The target was the bacterial divalent-cation tolerance protein CutA.

Target sequence: MDAIIQVTTTGDDRNMMEKIGRIIVEQRLASCAQISGPFKSIYWWKGNIEETEEWSCILKSTKAHYEEIQNKIKELHSYDVPEIISVEINRTLPDYEQWVREETANH

Starting nanobody, numbered sequentially along the chain: QVQLVESGGGLVQAGGSLRLSCAASGFSIGRRTMYWYRQAPGKEREWVAAIGYLGEGAEYADSVKGRFTISRDNAKNTVYLQMNSLKPEDTAVYYCYVKYGDGYWGQGTQVTVSA

Here is the predicted structure of the unmutated complex.
């Protein structure tokens, strides 16, 4: 059975994160999108520690959709190299899993 | 609102120099590739230079390599184009560009190089 996944992308524009989530859900690539933030991002850039404010977009879907989700995020995101990562969910409330599969199936 | 405003254009004799500025507002340039394009009279808009967030940084069109330098000041949210050894064929309107949504262009700044 195709695995349930959680996909995460982040960015420094809340409206961009919301737009990404809305489009992906509207296209049935994910059952839902959860936007959160702001949070502080701390990272190395050209030998310096940088600190920025970001928001996340968290998507629930199935593994078969990952590549299409990744491609859509790349299309919509304005970063050169955005964070786009996926984790497989090993345990799910059965009715929630069914809902995720139904909402990301062909309609 | 995302906005790009170019400045620093003008009239210069061949062999001279100009420095263009592109001030960005409504977004941070720090995580994005910034571009310069130009459009000469009667010609299509052409890419001139790009400066990226990751990787090697700057890239240039062959026609300007060695003469133009793109740089950025993330603290001022501004991109620069230093143009040296200018030639009459560099005469054009110069535009700043960023991929943000469908893309945003500045209004452009005129550079005229006289013989």
């Amino acid at each position: 059975m195709d695995a349930i996944i959680q996909v995460t992308t982040t960015g420094d524009d809340r409206n961009m994160m919301e737009k990404i989530g809305r489009i992906i859900v509207e296209q049935r690539l994910a059952s839902c999108a959860q936007i959160s933030g702001p949070f502080k991002s701390i990272y190395w850039w050209k030998g310096n520690i940088e600190e920025t404010e970001e928001w996340s977009c968290i998507l629930k879907s199935t593994k078969a959709h990952y590549e299409e989700i990744q491609n859509k995020i790349k299309e919509l995101h304005s970063y050169d190299v955005p964070e786009i990562i996926s984790v497989e969910i090993n345990r799910t409330l059965p009715d929630y899993e069914q809902w995720v599969r139904e909402e990301t199936a062909n309609h | 609102q995302v906005q790009l405003v170019e400045s620093g254009g003008g009239l210069v004799q061949a062999g001279g120099s100009l420095r263009l500025s592109c001030a960005a507002s409504g977004f941070s340039i720090g995580r994005r590739t910034m571009y310069w394009y130009r459009q000469a009279p009667g010609k299509e808009r052409e890419w001139v230079a790009a400066i990226g967030y990751l990787g090697e940084g700057a890239e240039y069109a062959d026609s300007v390599k060695g003469r133009f330098t793109i740089s950025r000041d993330n603290a001022k949210n501004t991109v620069y184009l230093q143009m040296n050894s200018l030639k009459p064929e560099d005469t054009a309107v110069y535009y700043c560009y960023v991929k943000y949504g469908d893309g945003y262009w500045g209004q452009g700044t005129q550079v005229t190089v006289s013989a």

Every structure and effect on binding described here came from computation, not experiment.

## Mutant 1: CDR2

G52->S + Y53->F left predicted binding essentially unchanged. Binder F53 packed against target W45 and D80 and kept the backbone hydrogen bond to D80, just as tyrosine had, so the hydroxyl seemed dispensable. Serine at binder 52, like glycine, only grazed D80. The starting design remained the incumbent, the best so far.

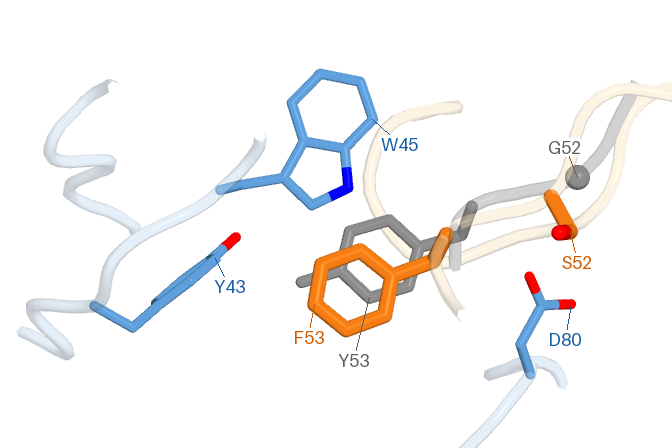
G52->S + Y53->F near target Y43, W45 and D80, with old side chains gray, new ones orange and target residues blue. Each close-up shows one of several predicted models, with close polar atoms joined by dashes; the text goes by what most predictions agree on, which may be fewer bonds.

## Mutant 2: CDR1 and CDR2

R32->N + G52->N sharply reduced predicted binding, and the complex could not be modelled reliably. Binder R32 had formed a salt bridge with target D12, hydrogen-bonded to S78 and rested against S78 and Y79. Asparagine is shorter and uncharged, which made this swap the likelier cause, since binder 52 had hardly touched the target.

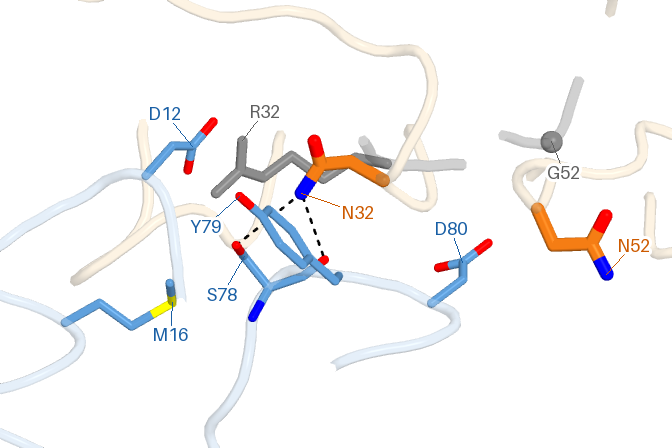
R32->N + G52->N with target D12, S78, Y79 and D80.

## Mutant 3: CDR1 and CDR3

With R31->V + R32->F + T33->K + Y100->R, predicted binding fell steeply and no dependable pose emerged. The binder lost both arginines that had paired with target acids, R31 with E54 and R32 with D12, and hydrophobic side chains cannot replace such bridges. Binder T33 and Y100, hydrogen-bond partners of target D80 and D13 respectively, also changed, so the blame could not be divided.

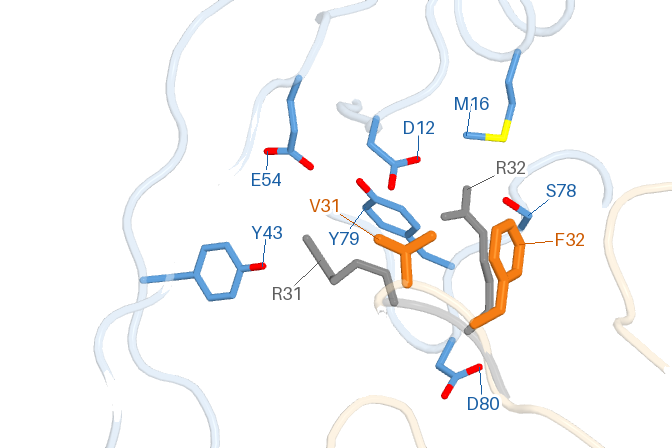
R31->V + R32->F laid onto the incumbent's pose, with target D12, E54, Y79 and D80.

## Mutant 4: All three CDRs

R31->Y + T33->P + Y53->H + Y100->T greatly reduced predicted binding, leaving the placement uncertain. Binder residues 31, 33 and 53 had all hydrogen-bonded to target D80 through their backbones. Proline has neither a backbone NH nor a hydroxyl to donate, and tyrosine lacks the charge that had paired binder R31 with target E54. Either could have contributed.

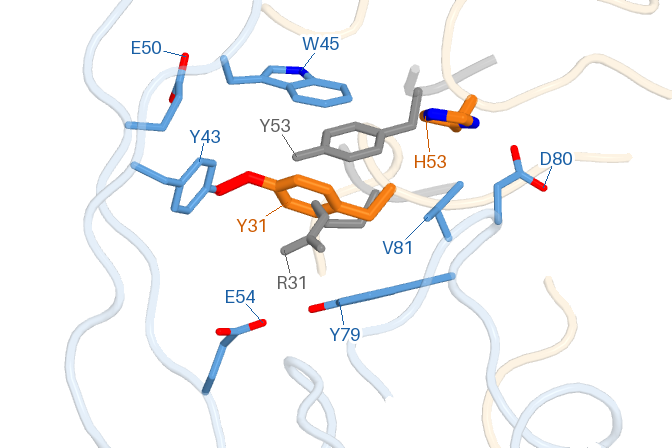
R31->Y and Y53->H with target W45, E54, Y79 and D80.

## Mutant 5: The CDR1 arginines

Predicted binding was reduced by R31->K + R32->H, and the pose was again unreliable. Lysine keeps the charge but lacks arginine's flat, multi-donor guanidinium group, while histidine is shorter and mostly neutral. Target E54 and D12 may have needed arginine's reach and geometry, though the two swaps were not separated.

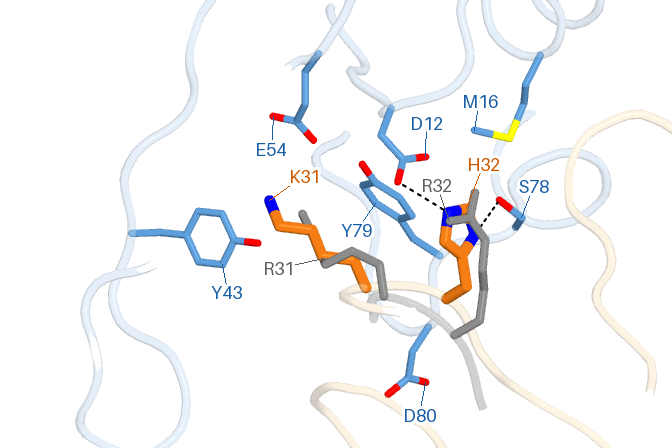
R31->K + R32->H with target D12, E54, S78 and Y79.

## Mutant 6: All three CDRs

G30->H + G52->N + Y53->W + Y100->R made no clear difference to predicted binding. Binder H30 hydrogen-bonded to target Y43 and packed on W45, where glycine had made no lasting contact. Binder W53 added packing on target V81, and R100 formed a salt bridge with target D13 in place of tyrosine's hydrogen bond and packing there.

The new contacts did not add up to a gain, and the incumbent stayed. N52 was tolerated in this company, which pointed further toward R32->N in mutant 2.

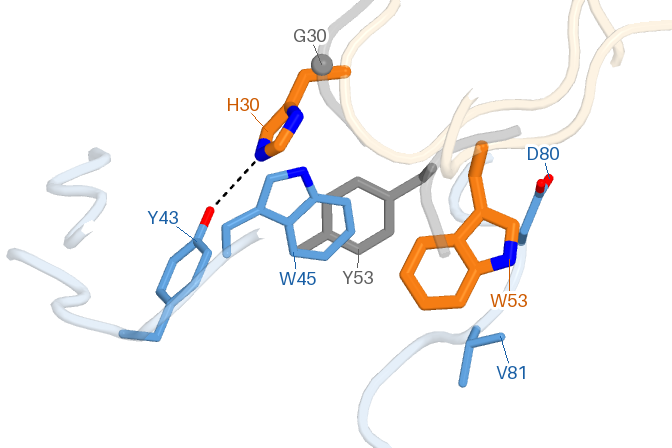
G30->H and Y53->W with target Y43, W45, D80 and V81.

## Mutant 7: All three CDRs

G30->H + T33->S + L54->V + Y100->W improved predicted binding. Binder H30 hydrogen-bonded to target Y43 and lay against W45 and E50. Binder W100 gave up tyrosine's hydrogen bond to target D13 but packed on M16 as well as D13 and S78. Binder S33 preserved both hydrogen bonds to target D80, while the shorter V54 kept target V81 and lost W45. Binder K99 lost its bonds to the backbone of target E75 and H77.

Wider ring packing at both ends of the site plausibly outweighed the losses, but no swap was isolated. All four were carried forward.

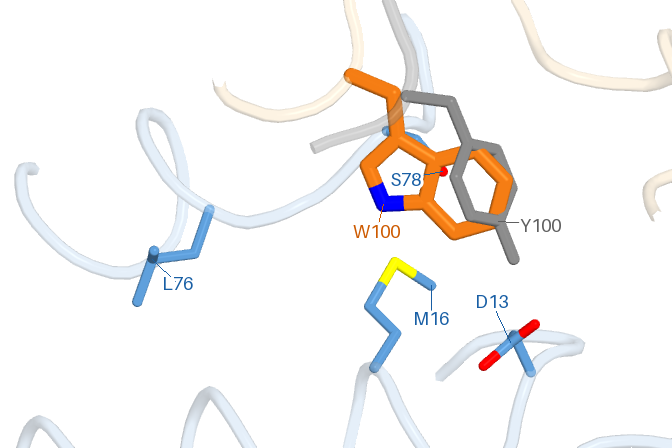
Y100->W with target D13, M16, L76 and S78.

## Mutant 8: CDR2

Predicted binding improved with G52->D alone. Glycine had grazed target D80, and the aspartate made no persistent contact at all. Nearby, binder V54 gained packing on target W45 and K46, while Y53 lost its backbone bond to target D80. Direct contacts did not explain the gain, which may have come from a shift in the loop. This mutant became the incumbent.

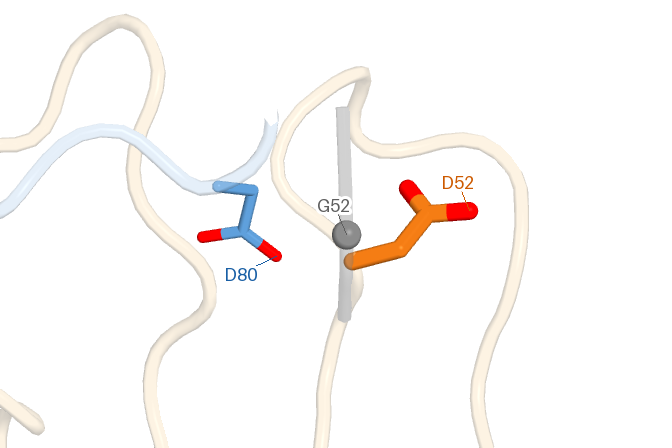
G52->D beside target D80.

## Mutant 9: CDR2 and CDR3

E56->K + K99->L caused a large reduction in predicted binding. Binder E56 had rested against target K46, and binder K99 had lightly touched target S78. Neither replacement held a contact, and binder V54 came away from target W45 and K46. Putting a lysine beside the target's lysine may have pushed CDR2 off, although K99->L could also have contributed.

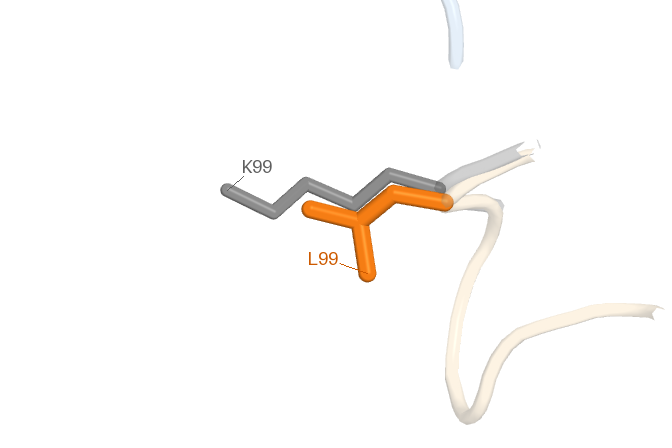
K99->L, with no target residue close enough to draw.

## Mutant 10: CDR2

Y53->W + E56->D reduced predicted binding. Tryptophan covered the same target residues as tyrosine, W45, D80 and V81, so its extra bulk found no new partner. Binder D56, one methylene shorter than glutamate, scarcely reached target K46. With the charge conserved, this suggested that length mattered at 56, though a cost from tryptophan was not excluded.

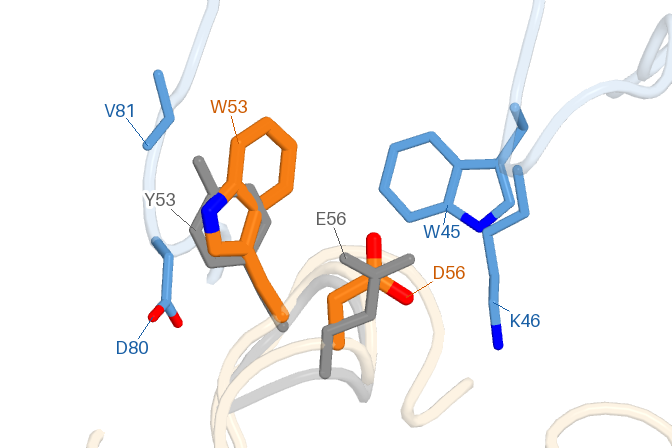
Y53->W + E56->D with target W45, K46, D80 and V81.

## Mutant 11: CDR2 and CDR3

Predicted binding dropped heavily with G55->Y + W100->T. Binder W100 had spread across target D13, M16 and S78, whereas the small threonine only brushed L76 and S78. Binder Y55 found no stable partner, and neighboring contacts shifted, with binder V54 losing target K46. Lost surface at 100 and a disturbed CDR2 were both plausible causes.

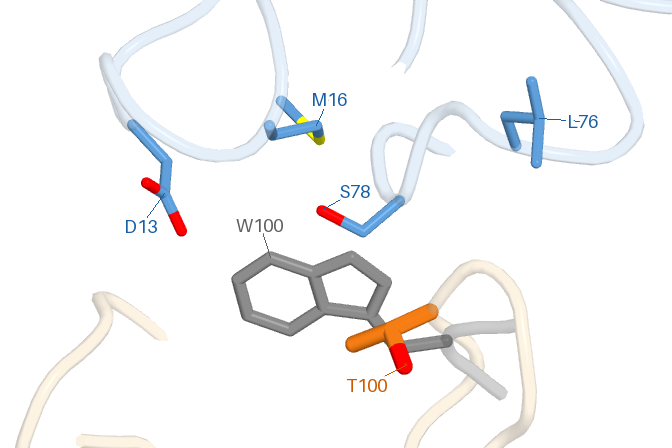
W100->T with target D13, M16, L76 and S78.

## Mutant 12: CDR1 and CDR2

R31->A + Y53->I strongly reduced predicted binding and gave no trustworthy pose. In the incumbent, binder R31 bridged to target E54, packed on W45 and Y79, and hydrogen-bonded to the backbone of D80 and V81. Alanine could offer little beyond its backbone. Isoleucine also removed the binder ring that had covered target W45, D80 and V81.

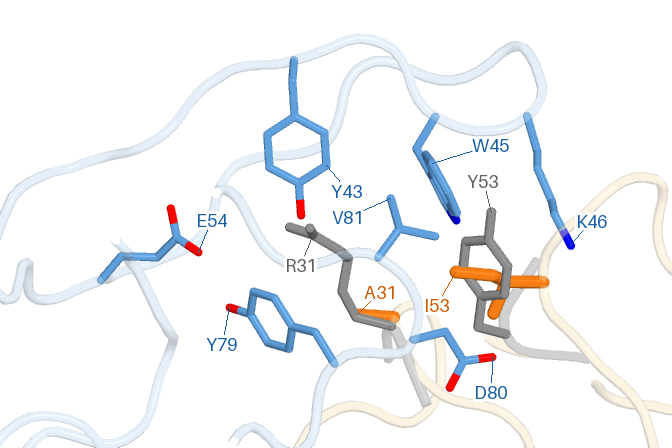
R31->A + Y53->I with target W45, E54, Y79, D80 and V81.

## Mutant 13: CDR1

R31->Y by itself reduced predicted binding by a wide margin. The tyrosine did find partners, hydrogen-bonding to target Y43, packing on Y43, T52 and Y79, and retaining the backbone bond to D80. However, the salt bridge to target E54 and the bond to the V81 backbone disappeared, as did binder V54's packing on target W45 and K46. Aromatic packing apparently could not replace arginine's charge and hydrogen-bonding pattern.

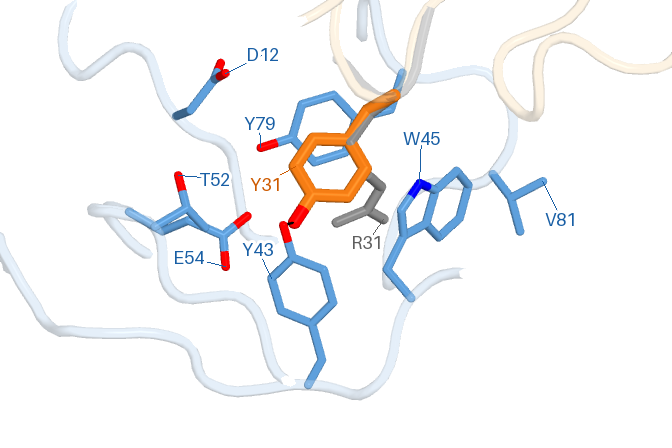
R31->Y with target Y43, T52, E54, Y79 and V81.

## Mutant 14: CDR2

A large loss of predicted binding followed G55->F. Neither residue made lasting contact with the target, so the effect looked indirect. Binder Y53 regained its backbone bond to target D80 but stopped packing on D80 and V81, and binder R31 left target W45. Glycine allows backbone angles that other residues resist, and the loop may have depended on that. G55->Y could therefore have accounted for much of mutant 11's loss.

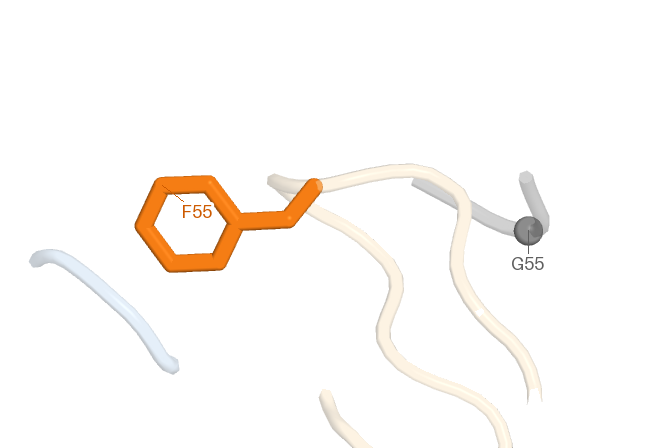
G55->F with the old binder laid onto the new pose and no target residue close enough to draw.

## Mutant 15: CDR1 and CDR3

I29->F + G101->S improved predicted binding. Binder G101 had only skimmed target E75, but serine hydrogen-bonded to target D13 through both backbone and side chain. Binder F29, like isoleucine, stayed off the target, yet its neighbor S28 gained two hydrogen bonds to target D12 and H30 gained packing on target Y43. Some packing was lost, including binder W100 on target M16.

Small hydroxyl donors suit such an aspartate pair, and F29 may have helped by repositioning CDR1. The swaps were not tested apart, and both entered the incumbent.

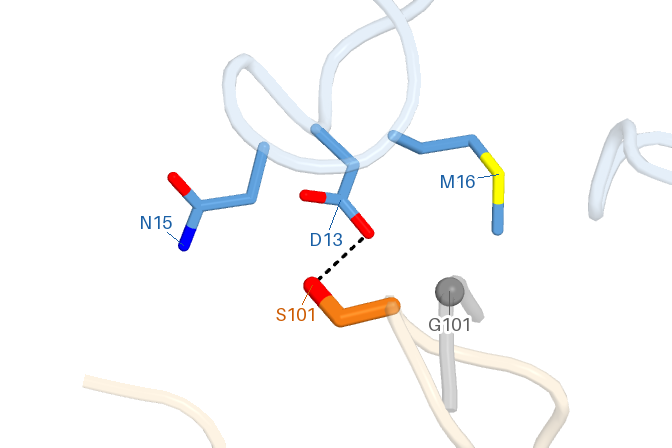
G101->S with target D13, N15 and M16, the old binder laid onto the new pose.

## Mutant 16: CDR2 and CDR3

With D52->T + D102->E, predicted binding was reduced. Binder E102 kept the salt bridge to target K19 and added packing against it, while threonine at binder 52 grazed target D80, as aspartate did in this incumbent. The contacts offered no explanation. Giving up D52, which had helped in mutant 8, was one possibility.

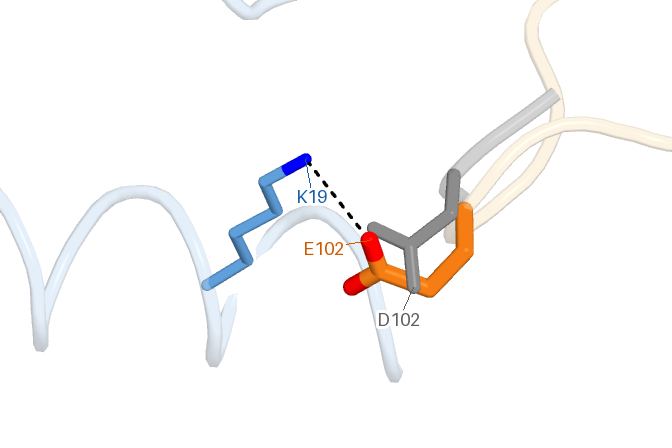
D102->E beside target K19.

## Mutant 17: CDR1 through CDR3

F27->Y + R31->Y + Y53->F + S101->K left predicted binding much reduced, with no credible pose. R31->Y had already been very costly alone and again removed the charge that paired with target E54. Lysine also replaced the binder hydroxyl that had bonded to target D13. The two conservative aromatic swaps could not be judged against that background.

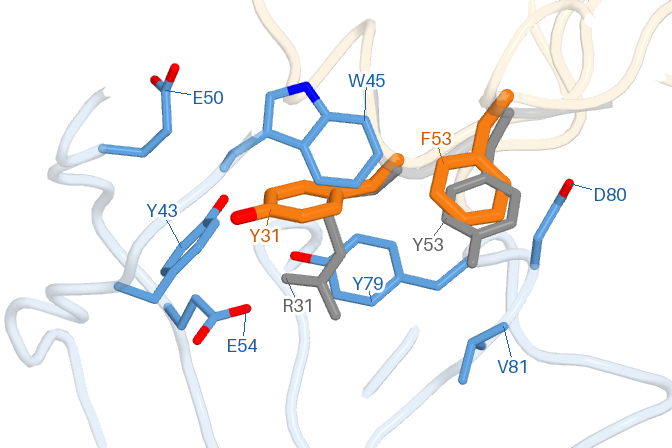
R31->Y and Y53->F laid onto the incumbent's pose, with target W45, E54, Y79 and D80.

## Mutant 18: CDR1

Predicted binding held about level with S28->T. Threonine reproduced both of binder S28's hydrogen bonds to target D12, consistent with the hydroxyl and backbone doing the work and the extra methyl adding little. The incumbent kept its serine.

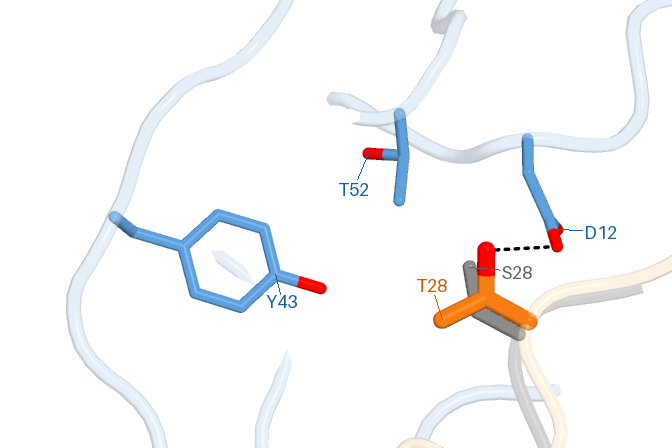
S28->T with target D12, Y43 and T52.

## Mutant 19: CDR1 through CDR3

F27->S + S33->R + D52->Q + S101->A severely reduced predicted binding. Binder R33 formed a salt bridge with target D80, but serine's two hydrogen bonds were gone. Binder A101 lost the side-chain bond to target D13, though it packed on N15 and M16 and made backbone bonds to D13 and K19. Binder Q52 pressed against target D80, S27 made no stable contact, and S28 lost both bonds to target D12. The new contacts seemed a poor trade for compact hydrogen bonds to three aspartates, with no single swap identifiable as the cause.

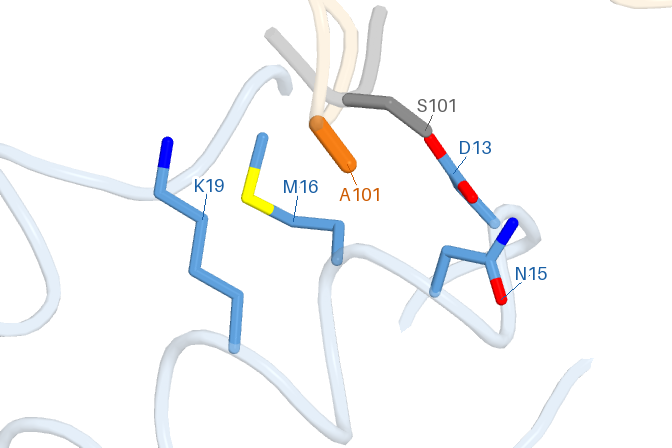
S101->A with target D13, N15, M16 and K19.

## What the predictions favored

Mutant 15 was the best overall, carrying I29->F + G30->H + T33->S + G52->D + L54->V + Y100->W + G101->S. Its predicted binding was greatly improved over the start, and its modelled interface was moderately confident.

Final sequence: QVQLVESGGGLVQAGGSLRLSCAASGFSFHRRSMYWYRQAPGKEREWVAAIDYVGEGAEYADSVKGRFTISRDNAKNTVYLQMNSLKPEDTAVYYCYVKWSDGYWGQGTQVTVSA

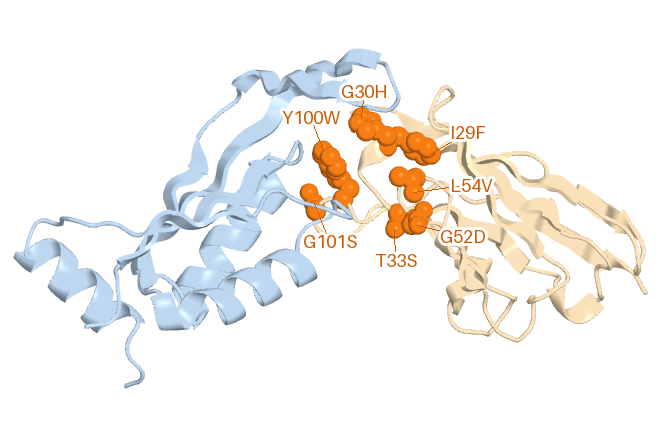
The final complex, with the target pale blue, the binder pale orange and side chains that differ from the start as orange spheres.

The predictions favored arginines at binder 31 and 32, paired with target E54 and D12 and packed against Y79. Only R31 was tested alone, but every mutant that replaced either did worse. Small hydroxyl side chains at binder 28, 33 and 101 suited target D12, D80 and D13, respectively.

Around that polar core, the preferred designs had rings: histidine at binder 30 against target Y43 and W45, an aromatic at 53 over target W45, D80 and V81, and tryptophan at 100 by target D13. These preferences came from combined swaps, as did the support for keeping binder E56 near target K46. Binder K99 and D102 completed the interface at target E75, S78 and K19.

In CDR2, the predictions favored aspartate at binder 52 and glycine at 55, although neither gripped the target. They argued against a bulky aromatic at 55, against trading the CDR1 arginines for packing, and against assuming that a new salt bridge would make up for lost hydrogen bonds.